User: A binder for this HAD hydrolase family protein faces a mixed surface: a strand with backbone groups available for hydrogen bonding, hydrophobic side chains on the strand and nearby helices, and polar and acidic groups around them. What chemistry suits such a site?

The target is: MKKEDEKRIRELAAEAEFHQTQANEIRNQIIAFGDGENDIEMLLFAGISVAPKNAKENVKKIVKIVSDYTNDQSYISKFLKNYLFL

The starting minibinder, 94 residues long, is: QRESRTLRLDSFPEGQKPGDVSRAVLTIGDEEIVLTASPVPDEDADDPDDVIGYRLSFGPPSDPLIIEISPSPGSERDAILAFEVLLAKMERML

Structure prediction before any mutation:
């Protein structure tokens, strides 16, 4: 195999991997916060999902993280401070 | 030696209507870190001011962190507080 053909094959493989990785990274760049049954589709789509302590039980069962705080205790900003190491 | 750094706050997310976008931009040399916050309109609702939540975006425009906040009593306050946390992070980078 010529050296130029090998370079071209590597470039095509890298391009394909970039597009697949980019699609996965879009989902992984979403943090979603919700407490109700109407939020379940959004929470399932997001790479990180967070529900407050007082969320409905079927919501808490499907999120990745249940906060120690209620939705009246600023659970979103508290999560973001910890997540961003503030 | 340090690159030029400026932080510009264009608007703050209090009292916003669907269509409005709050924005802050940290510029470091040729690079930007952009923070936005906006209400997300409920396109199925009769009232054009009805929202289905709030969305924030934070980071370089090519690779932002997206934050979605569901509608609930106090969700505007939650969006404001989230914006303040992210703005404070930008200020620490200044």
């Amino acid at each position: 195999m010529k050296k130029e053909d090998e370079k071209r094959i590597r470039e095509l493989a890298a391009e394909a991997e970039f597009h697949q990785t980019q699609a996965n990274e879009i989902r992984n760049q979403i943090i979603a916060f919700g407490d109700g049954e109407n939020d379940i589709e959004m929470l399932l789509f997001a790479g990180i999902s967070v529900a407050p302590k007082n969320a409905k039980e079927n919501v808490k069962k499907i999120v990745k993280i249940v906060s120690d705080y209620t939705n009246d205790q600023s659970y979103i900003s508290k999560f973001l401070k910890n997540y961003l190491f503030l | 030696q340090r690159e030029s750094r400026t932080l510009r706050l264009d608007s703050f997310p209090e009292g916003q209507k669907p269509g409005d976008v709050s924005r802050a931009v940290l510029t470091i040399g040729d690079e930007e870190i952009v923070l936005t916050a906006s209400p997300v309109p409920d396109e199925d609702a009769d009232d054009p001011d009805d929202v289905i939540g709030y969305r924030l975006s934070f980071g370089p425009p090519s690779d932002p962190l997206i934050i979605e906040i569901s509608p609930s009593p106090g969700s505007e306050r939650d969006a404001i507080l989230a914006f303040e946390v992210l703005l404070a992070k930008m200020e620490r980078m200044l």

Reply: All structures here are computed, as is every verdict on whether a swap helps, harms or preserves binding; nothing is measured. In the starting model, binder strand 5 pairs with the target strand, using the backbones of binder I66, E68 and the adjoining loop residue S70. Binder L65, I67 and I69 add side-chain packing, while binder helix 1 lies along the target from S74 to L84. Each round is compared with the reference, the best design so far.

User: What happens with D to N at binder position 63, together with L to I at position 81?

Reply: Predicted affinity decreases, so the start remains the reference. Binder loop residue D63 hydrogen-bonds to target Q29, whereas N63 only rests against it. In helix 1, I81 makes firmer contact with target S77, but packing elsewhere against target A32 and L80 is lost. Either swap could be responsible.

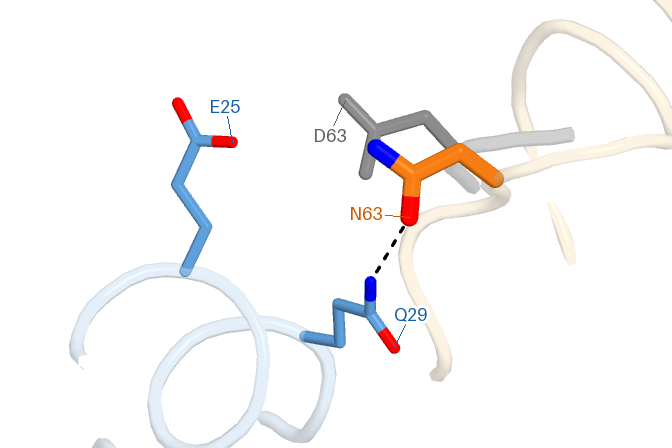
D to N at binder position 63 near target E25 and Q29, with the old side chain gray, the new one orange and target residues blue. Here and below, any dashes link polar atoms that lie close in one sampled model; the text goes by what most predictions agree on, which may be fewer bonds.

User: And I to L at binder position 69?

Reply: It scores far below the reference and is dropped. This strand residue keeps target I76 and adds F33, but binder S70 loses a hydrogen bond to the target F33 backbone, and contacts with target A32 and L84 disappear. Leucine's different branching may disturb the surrounding fit.

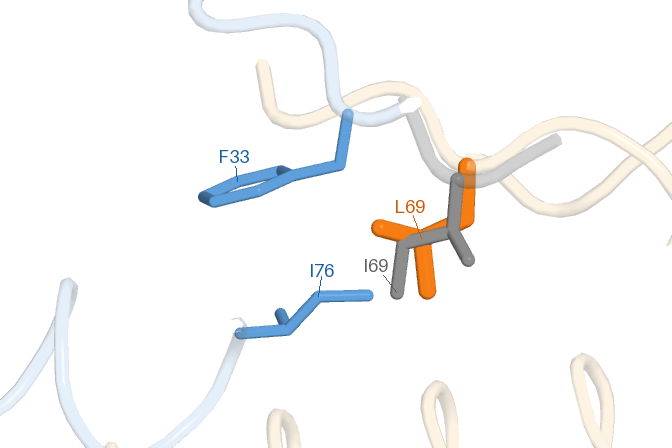
I to L at binder position 69, with target F33 and I76.

User: What about L to M at binder position 86?

Reply: This is predicted to strengthen binding and becomes the reference. Both side chains reach from helix 1 to target L84. Binder A82 gains contact with target S77, while binder V85 loses target L80, so the helix may settle a little differently.

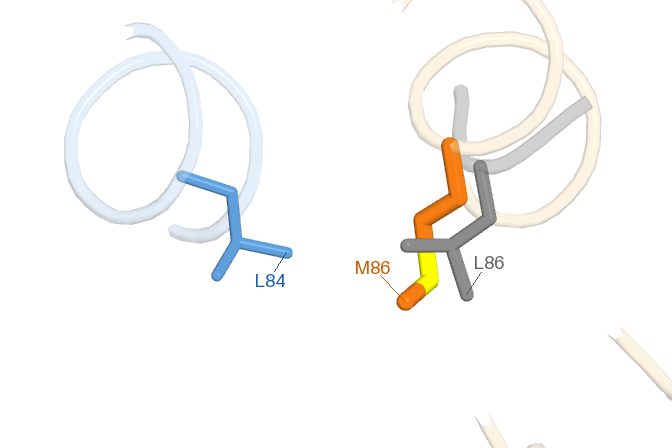
L to M at binder position 86, beside target L84.

User: How does V to E at binder position 85 fare?

Reply: It ranks about level and is not kept. Valine in helix 1 leans on target K81, while glutamate only grazes target K81 and L86. Binder M86 trades target L84 for L80, binder L65 picks up target L84, and binder K89 loses a hydrogen bond to that residue's backbone. Gains and losses may cancel.

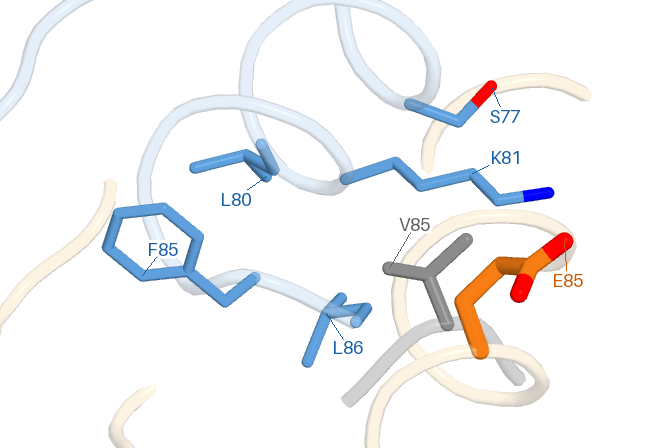
V to E at binder position 85, with target S77, L80, K81, F85 and L86.

User: Suppose the binder takes L to F at position 65 and R to Y at position 77?

Reply: Predicted affinity is about unchanged, and the reference stays. On strand 5, the larger F65 keeps target Q29 and I31 and also reaches I26 and L84. In helix 1, Y77 gives up arginine's faint contact with target D72 and S74. Broader packing brings this pair no net benefit.

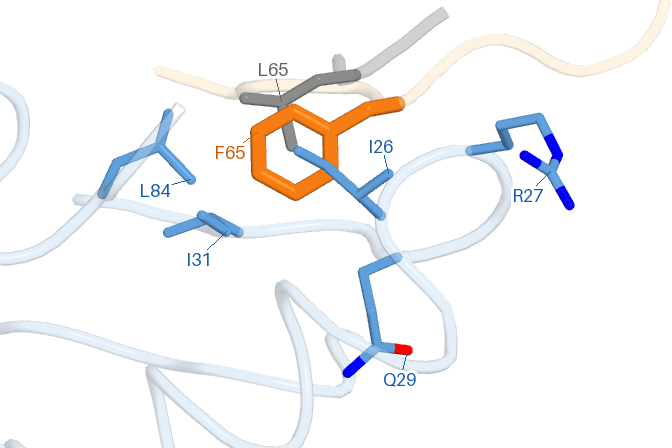
L to F at binder position 65, among target I26, R27, Q29, I31 and L84.

User: What does M to I at binder position 86 do?

Reply: It scores on a par with the reference, so methionine stays. Isoleucine still meets target L84, although binder K89 loses its hydrogen bond to that residue's backbone. The contacts do not explain why isoleucine matches methionine when leucine does not.

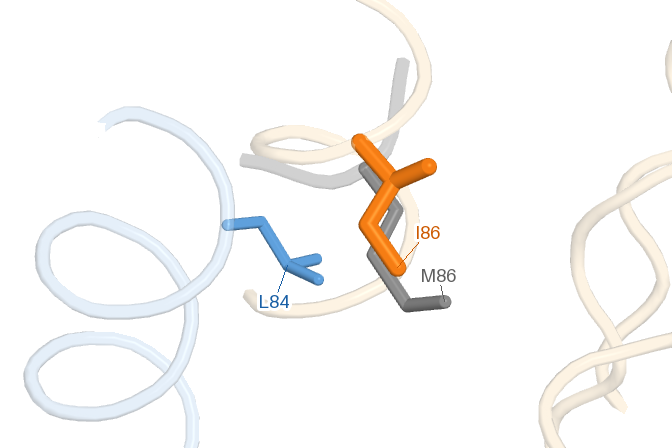
M to I at binder position 86, beside target L84.

User: And E to G at binder position 68, with L to K at position 81?

Reply: The pair ranks lower and is set aside. G68 retains the backbone hydrogen bonds to target I31 and F33 but has no side chain to cover target A32 and M42. Binder K81 gains a hydrogen bond to target S74, and the binder sits differently. Lost packing and glycine's flexibility are plausible causes, though neither swap is isolated.

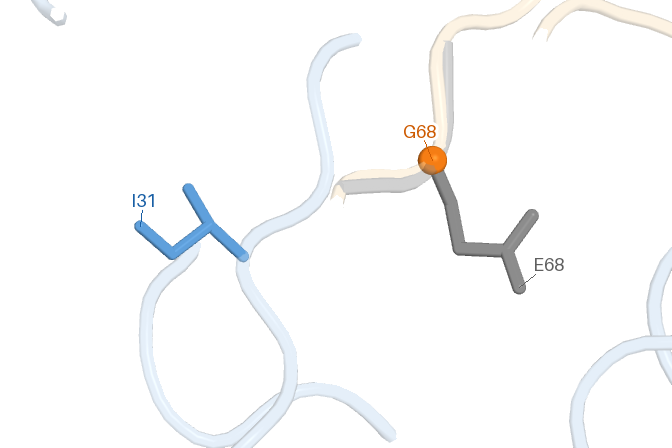
E to G at binder position 68 near target I31, with the old binder overlaid on the new pose.

User: What comes of I to V at binder position 66?

Reply: Predicted binding holds about steady, and the reference is unchanged. Both residues hydrogen-bond to target Q29 and I31 through the backbone, which probably explains why a shorter, strand-friendly side chain is tolerated.

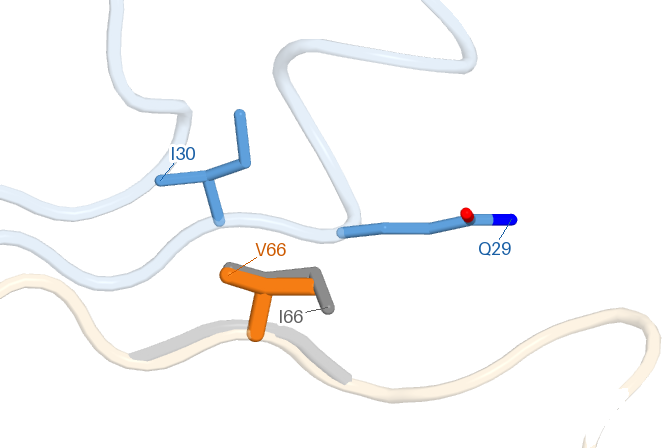
I to V at binder position 66, with target Q29 and I30.

User: How about L to P at binder position 65?

Reply: Predicted affinity decreases sharply, so leucine stays. Its packing against target Q29 and I31 gives way to glancing contact with Q29 and I30, and binder M86 and K89 leave target L84 for other partners. Proline's ring restricts the backbone and likely distorts this part of strand 5.

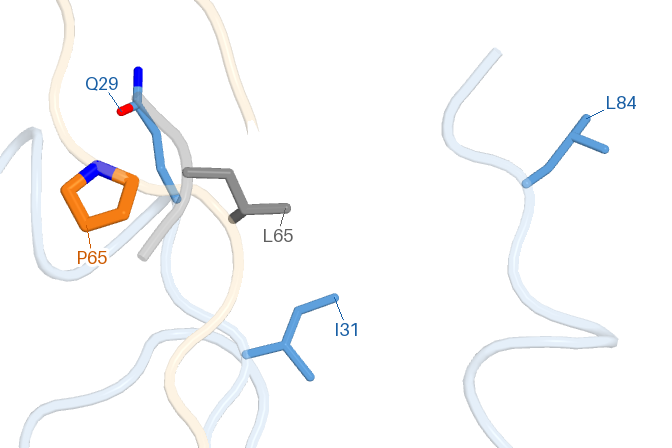
L to P at binder position 65, with target Q29, I31 and L84.

User: What of I to V at binder position 69?

Reply: It scores below the reference and is not kept. In the current reference, isoleucine touches target F33 and I76, but valine reaches only I76. Since leucine also ranks lower, this position seems to need both isoleucine's length and its branching.

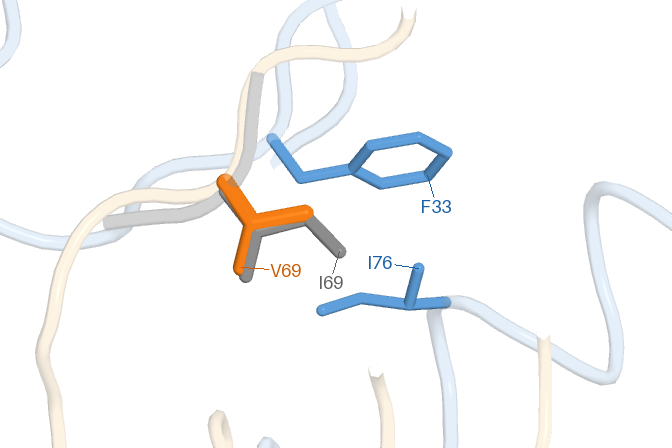
I to V at binder position 69, with target F33 and I76.

User: And S to D at binder position 70?

Reply: The swap is predicted to weaken binding and is dropped. Serine hydrogen-bonds to target D39 and the F33 backbone. Aspartate touches target G34 and D39 but keeps only the backbone-to-backbone bond with F33. Its negative charge lies near target D35 and D39, making repulsion a likely cost.

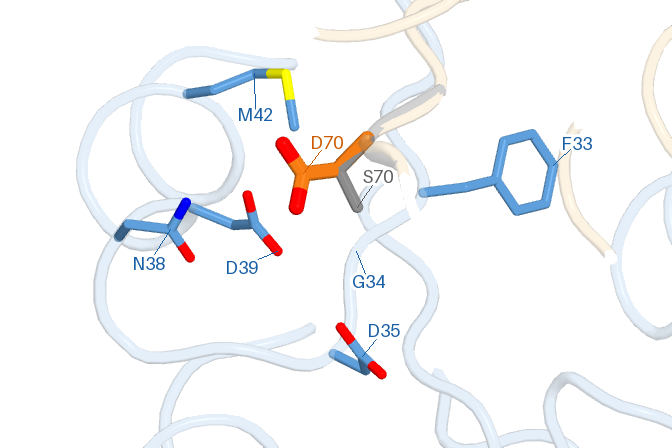
S to D at binder position 70, with target F33, G34, D35, N38, D39 and M42.

User: What follows from A to V at binder position 82?

Reply: The variant ranks far lower, and alanine stays. A82 in helix 1 sits against target S77, whereas with valine the binder cannot be placed reliably. The space may be too tight for a branched side chain, but there are no dependable new contacts to confirm that.

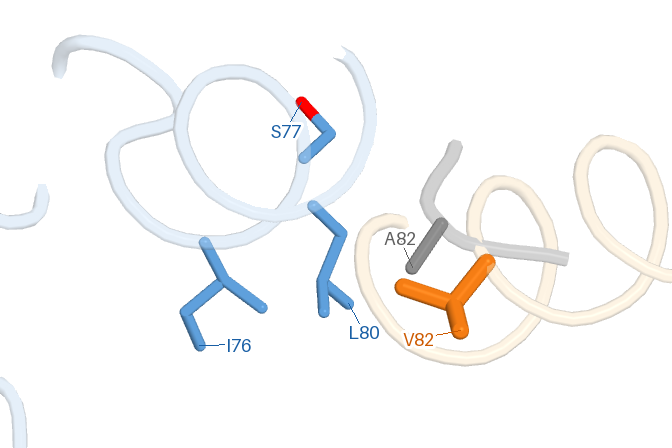
A to V at binder position 82, with target I76, S77 and L80.

User: How does D to V at binder position 78 compare?

Reply: It scores far below the reference and is discarded. From helix 1, D78 hydrogen-bonds to the backbone of target Y75, I76 and S77, and to the S77 side chain. Aspartate suits the exposed amides at the start of a helix, which valine's side chain cannot satisfy. That loss may be why the variant's docking is uncertain.

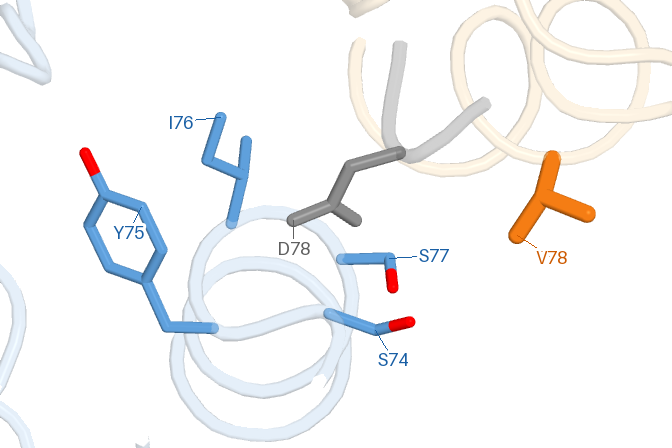
D to V at binder position 78 near target S74, Y75, I76 and S77, with the variant overlaid on the earlier pose.

User: What about D to Q at binder position 20, combined with V to E at position 85?

Reply: Predicted affinity increases, and both swaps enter the reference. Loop position 20 has no consistent target contact before or after. E85 again only skims target K81 and L86, while binder L65 gains target L84 and binder K89 loses its hydrogen bond there. Because the swap at 85 is neutral alone, Q20 seems to matter, by itself or in combination, though the contacts do not show how.

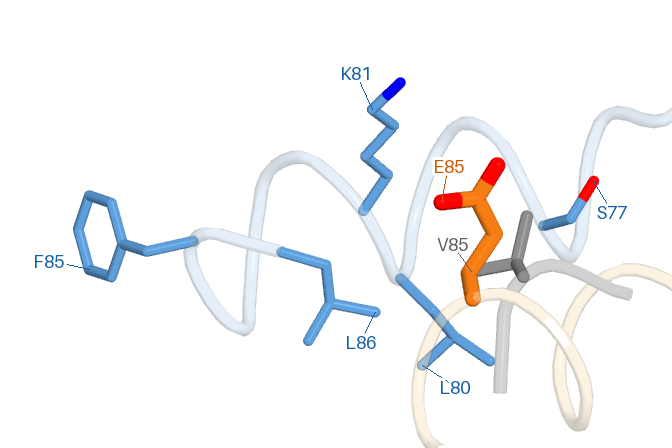
V to E at binder position 85, with target S77, L80, K81, F85 and L86.

User: And I to T at binder position 67?

Reply: This is predicted to weaken binding greatly and is not kept. I67 on strand 5 bridges target F33 and L80, and the threonine variant has no trustworthy binding arrangement. A smaller side chain bearing a hydroxyl probably suits this hydrophobic patch poorly.

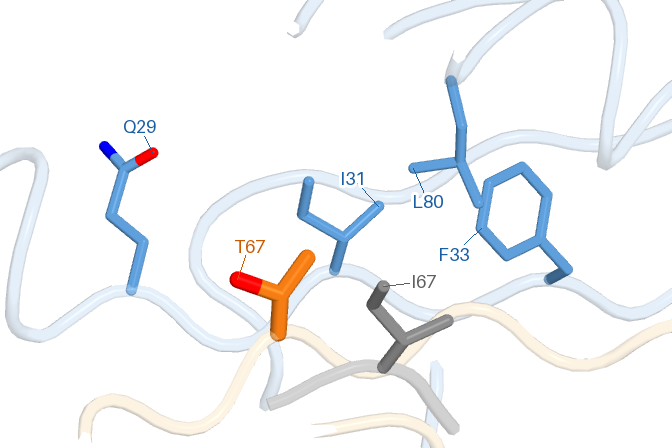
I to T at binder position 67 near target Q29, I31, F33 and L80, with the variant overlaid on the earlier pose.

User: What happens with P to E at binder position 64 plus I to V at position 69?

Reply: The combination ranks lower, leaving the reference in place. Loop residue E64 brushes target Q29, where proline has no lasting contact, and V69 again loses target F33. The earlier round with valine alone suggests that it could account for the decline.

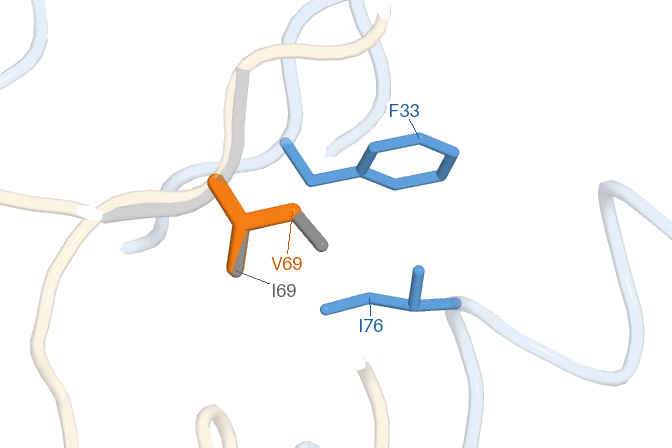
I to V at binder position 69, beside target F33 and I76.

User: How about S to P at binder position 72?

Reply: Predicted affinity decreases steeply, so serine stays. This loop residue only lightly touches target D35 and N71, yet proline leaves the binder's placement unresolved. Such faint contacts explain little; the loop may need a shape that proline cannot adopt.

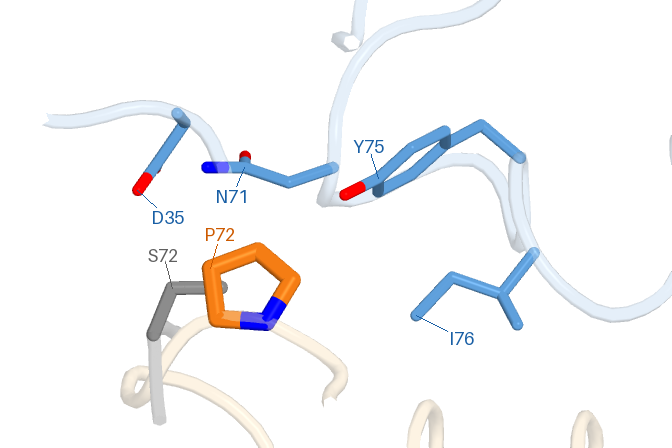
S to P at binder position 72 near target D35, N71, Y75 and I76, with the variant overlaid on the earlier pose.

User: What does A to Y at binder position 37 do?

Reply: It scores above the reference and replaces it. Neither residue, on strand 3, makes sustained contact with the target. Binder S72 gains a hydrogen bond to target D35, while binder S70 loses its bond to target D39. The benefit is presumably indirect, and its cause is unclear.

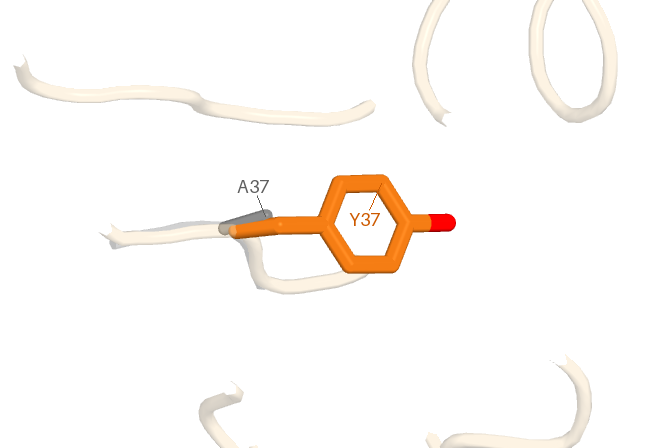
A to Y at binder position 37, with the old binder overlaid on the new pose and no target residue near enough to draw.

User: And E to F at binder position 68?

Reply: The two designs rank about equally, so glutamate stays. Phenylalanine preserves the backbone pairing and the contact with target M42 but loses target A32. The binder repositions, and its S70 gains hydrogen bonds to target D39 and the F33 backbone, perhaps compensating.

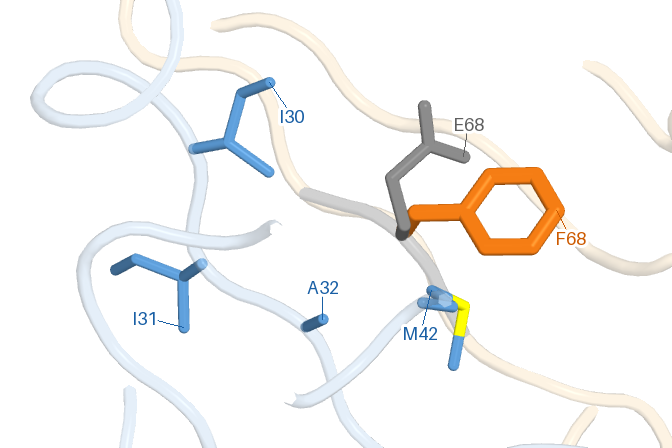
E to F at binder position 68, with target I30, I31, A32 and M42.

User: Which design is best overall?

Reply: The one carrying D to Q at position 20, A to Y at position 37, V to E at position 85 and L to M at position 86. It ranks far higher than the start, and its interface is predicted with confidence.

Its sequence is: QRESRTLRLDSFPEGQKPGQVSRAVLTIGDEEIVLTYSPVPDEDADDPDDVIGYRLSFGPPSDPLIIEISPSPGSERDAILAFEEMLAKMERML

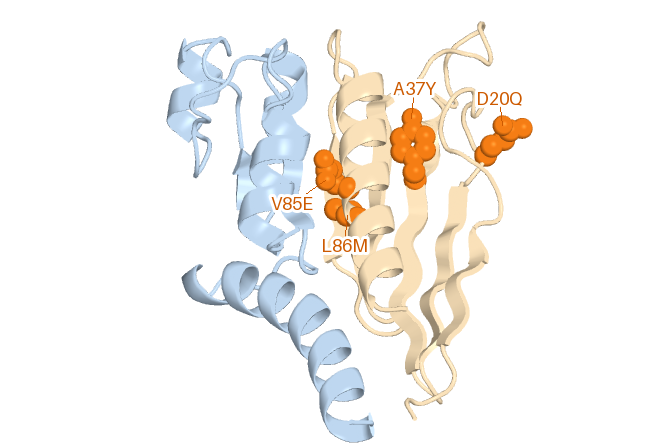
The final complex, with the target pale blue, the binder pale orange and side chains that differ from the start as orange spheres.

User: So what does this target want from a binder?

Reply: The predictions favor a strand whose backbone at binder positions 66, 68 and 70 pairs with target Q29, I31 and F33. Side chains have some latitude here, with valine tolerated at 66 and phenylalanine at 68. Between them, the models prefer hydrophobic residues: a sizeable one at 65, and isoleucines at 67 and 69 against target F33, I76 and L80.

On the binder helix, they favor aspartate at 78 to meet the target's backbone amides, a small alanine at 82 against target S77, and methionine or isoleucine at 86 near target L84. Swaps away from the interface can also help, as tyrosine at binder position 37 does.

They disfavor proline at binder positions 65 and 72, threonine at 67, leucine or valine at 69, valine at 78 or 82, and a negative charge at 70, where serine better suits the acidic target residues D35 and D39.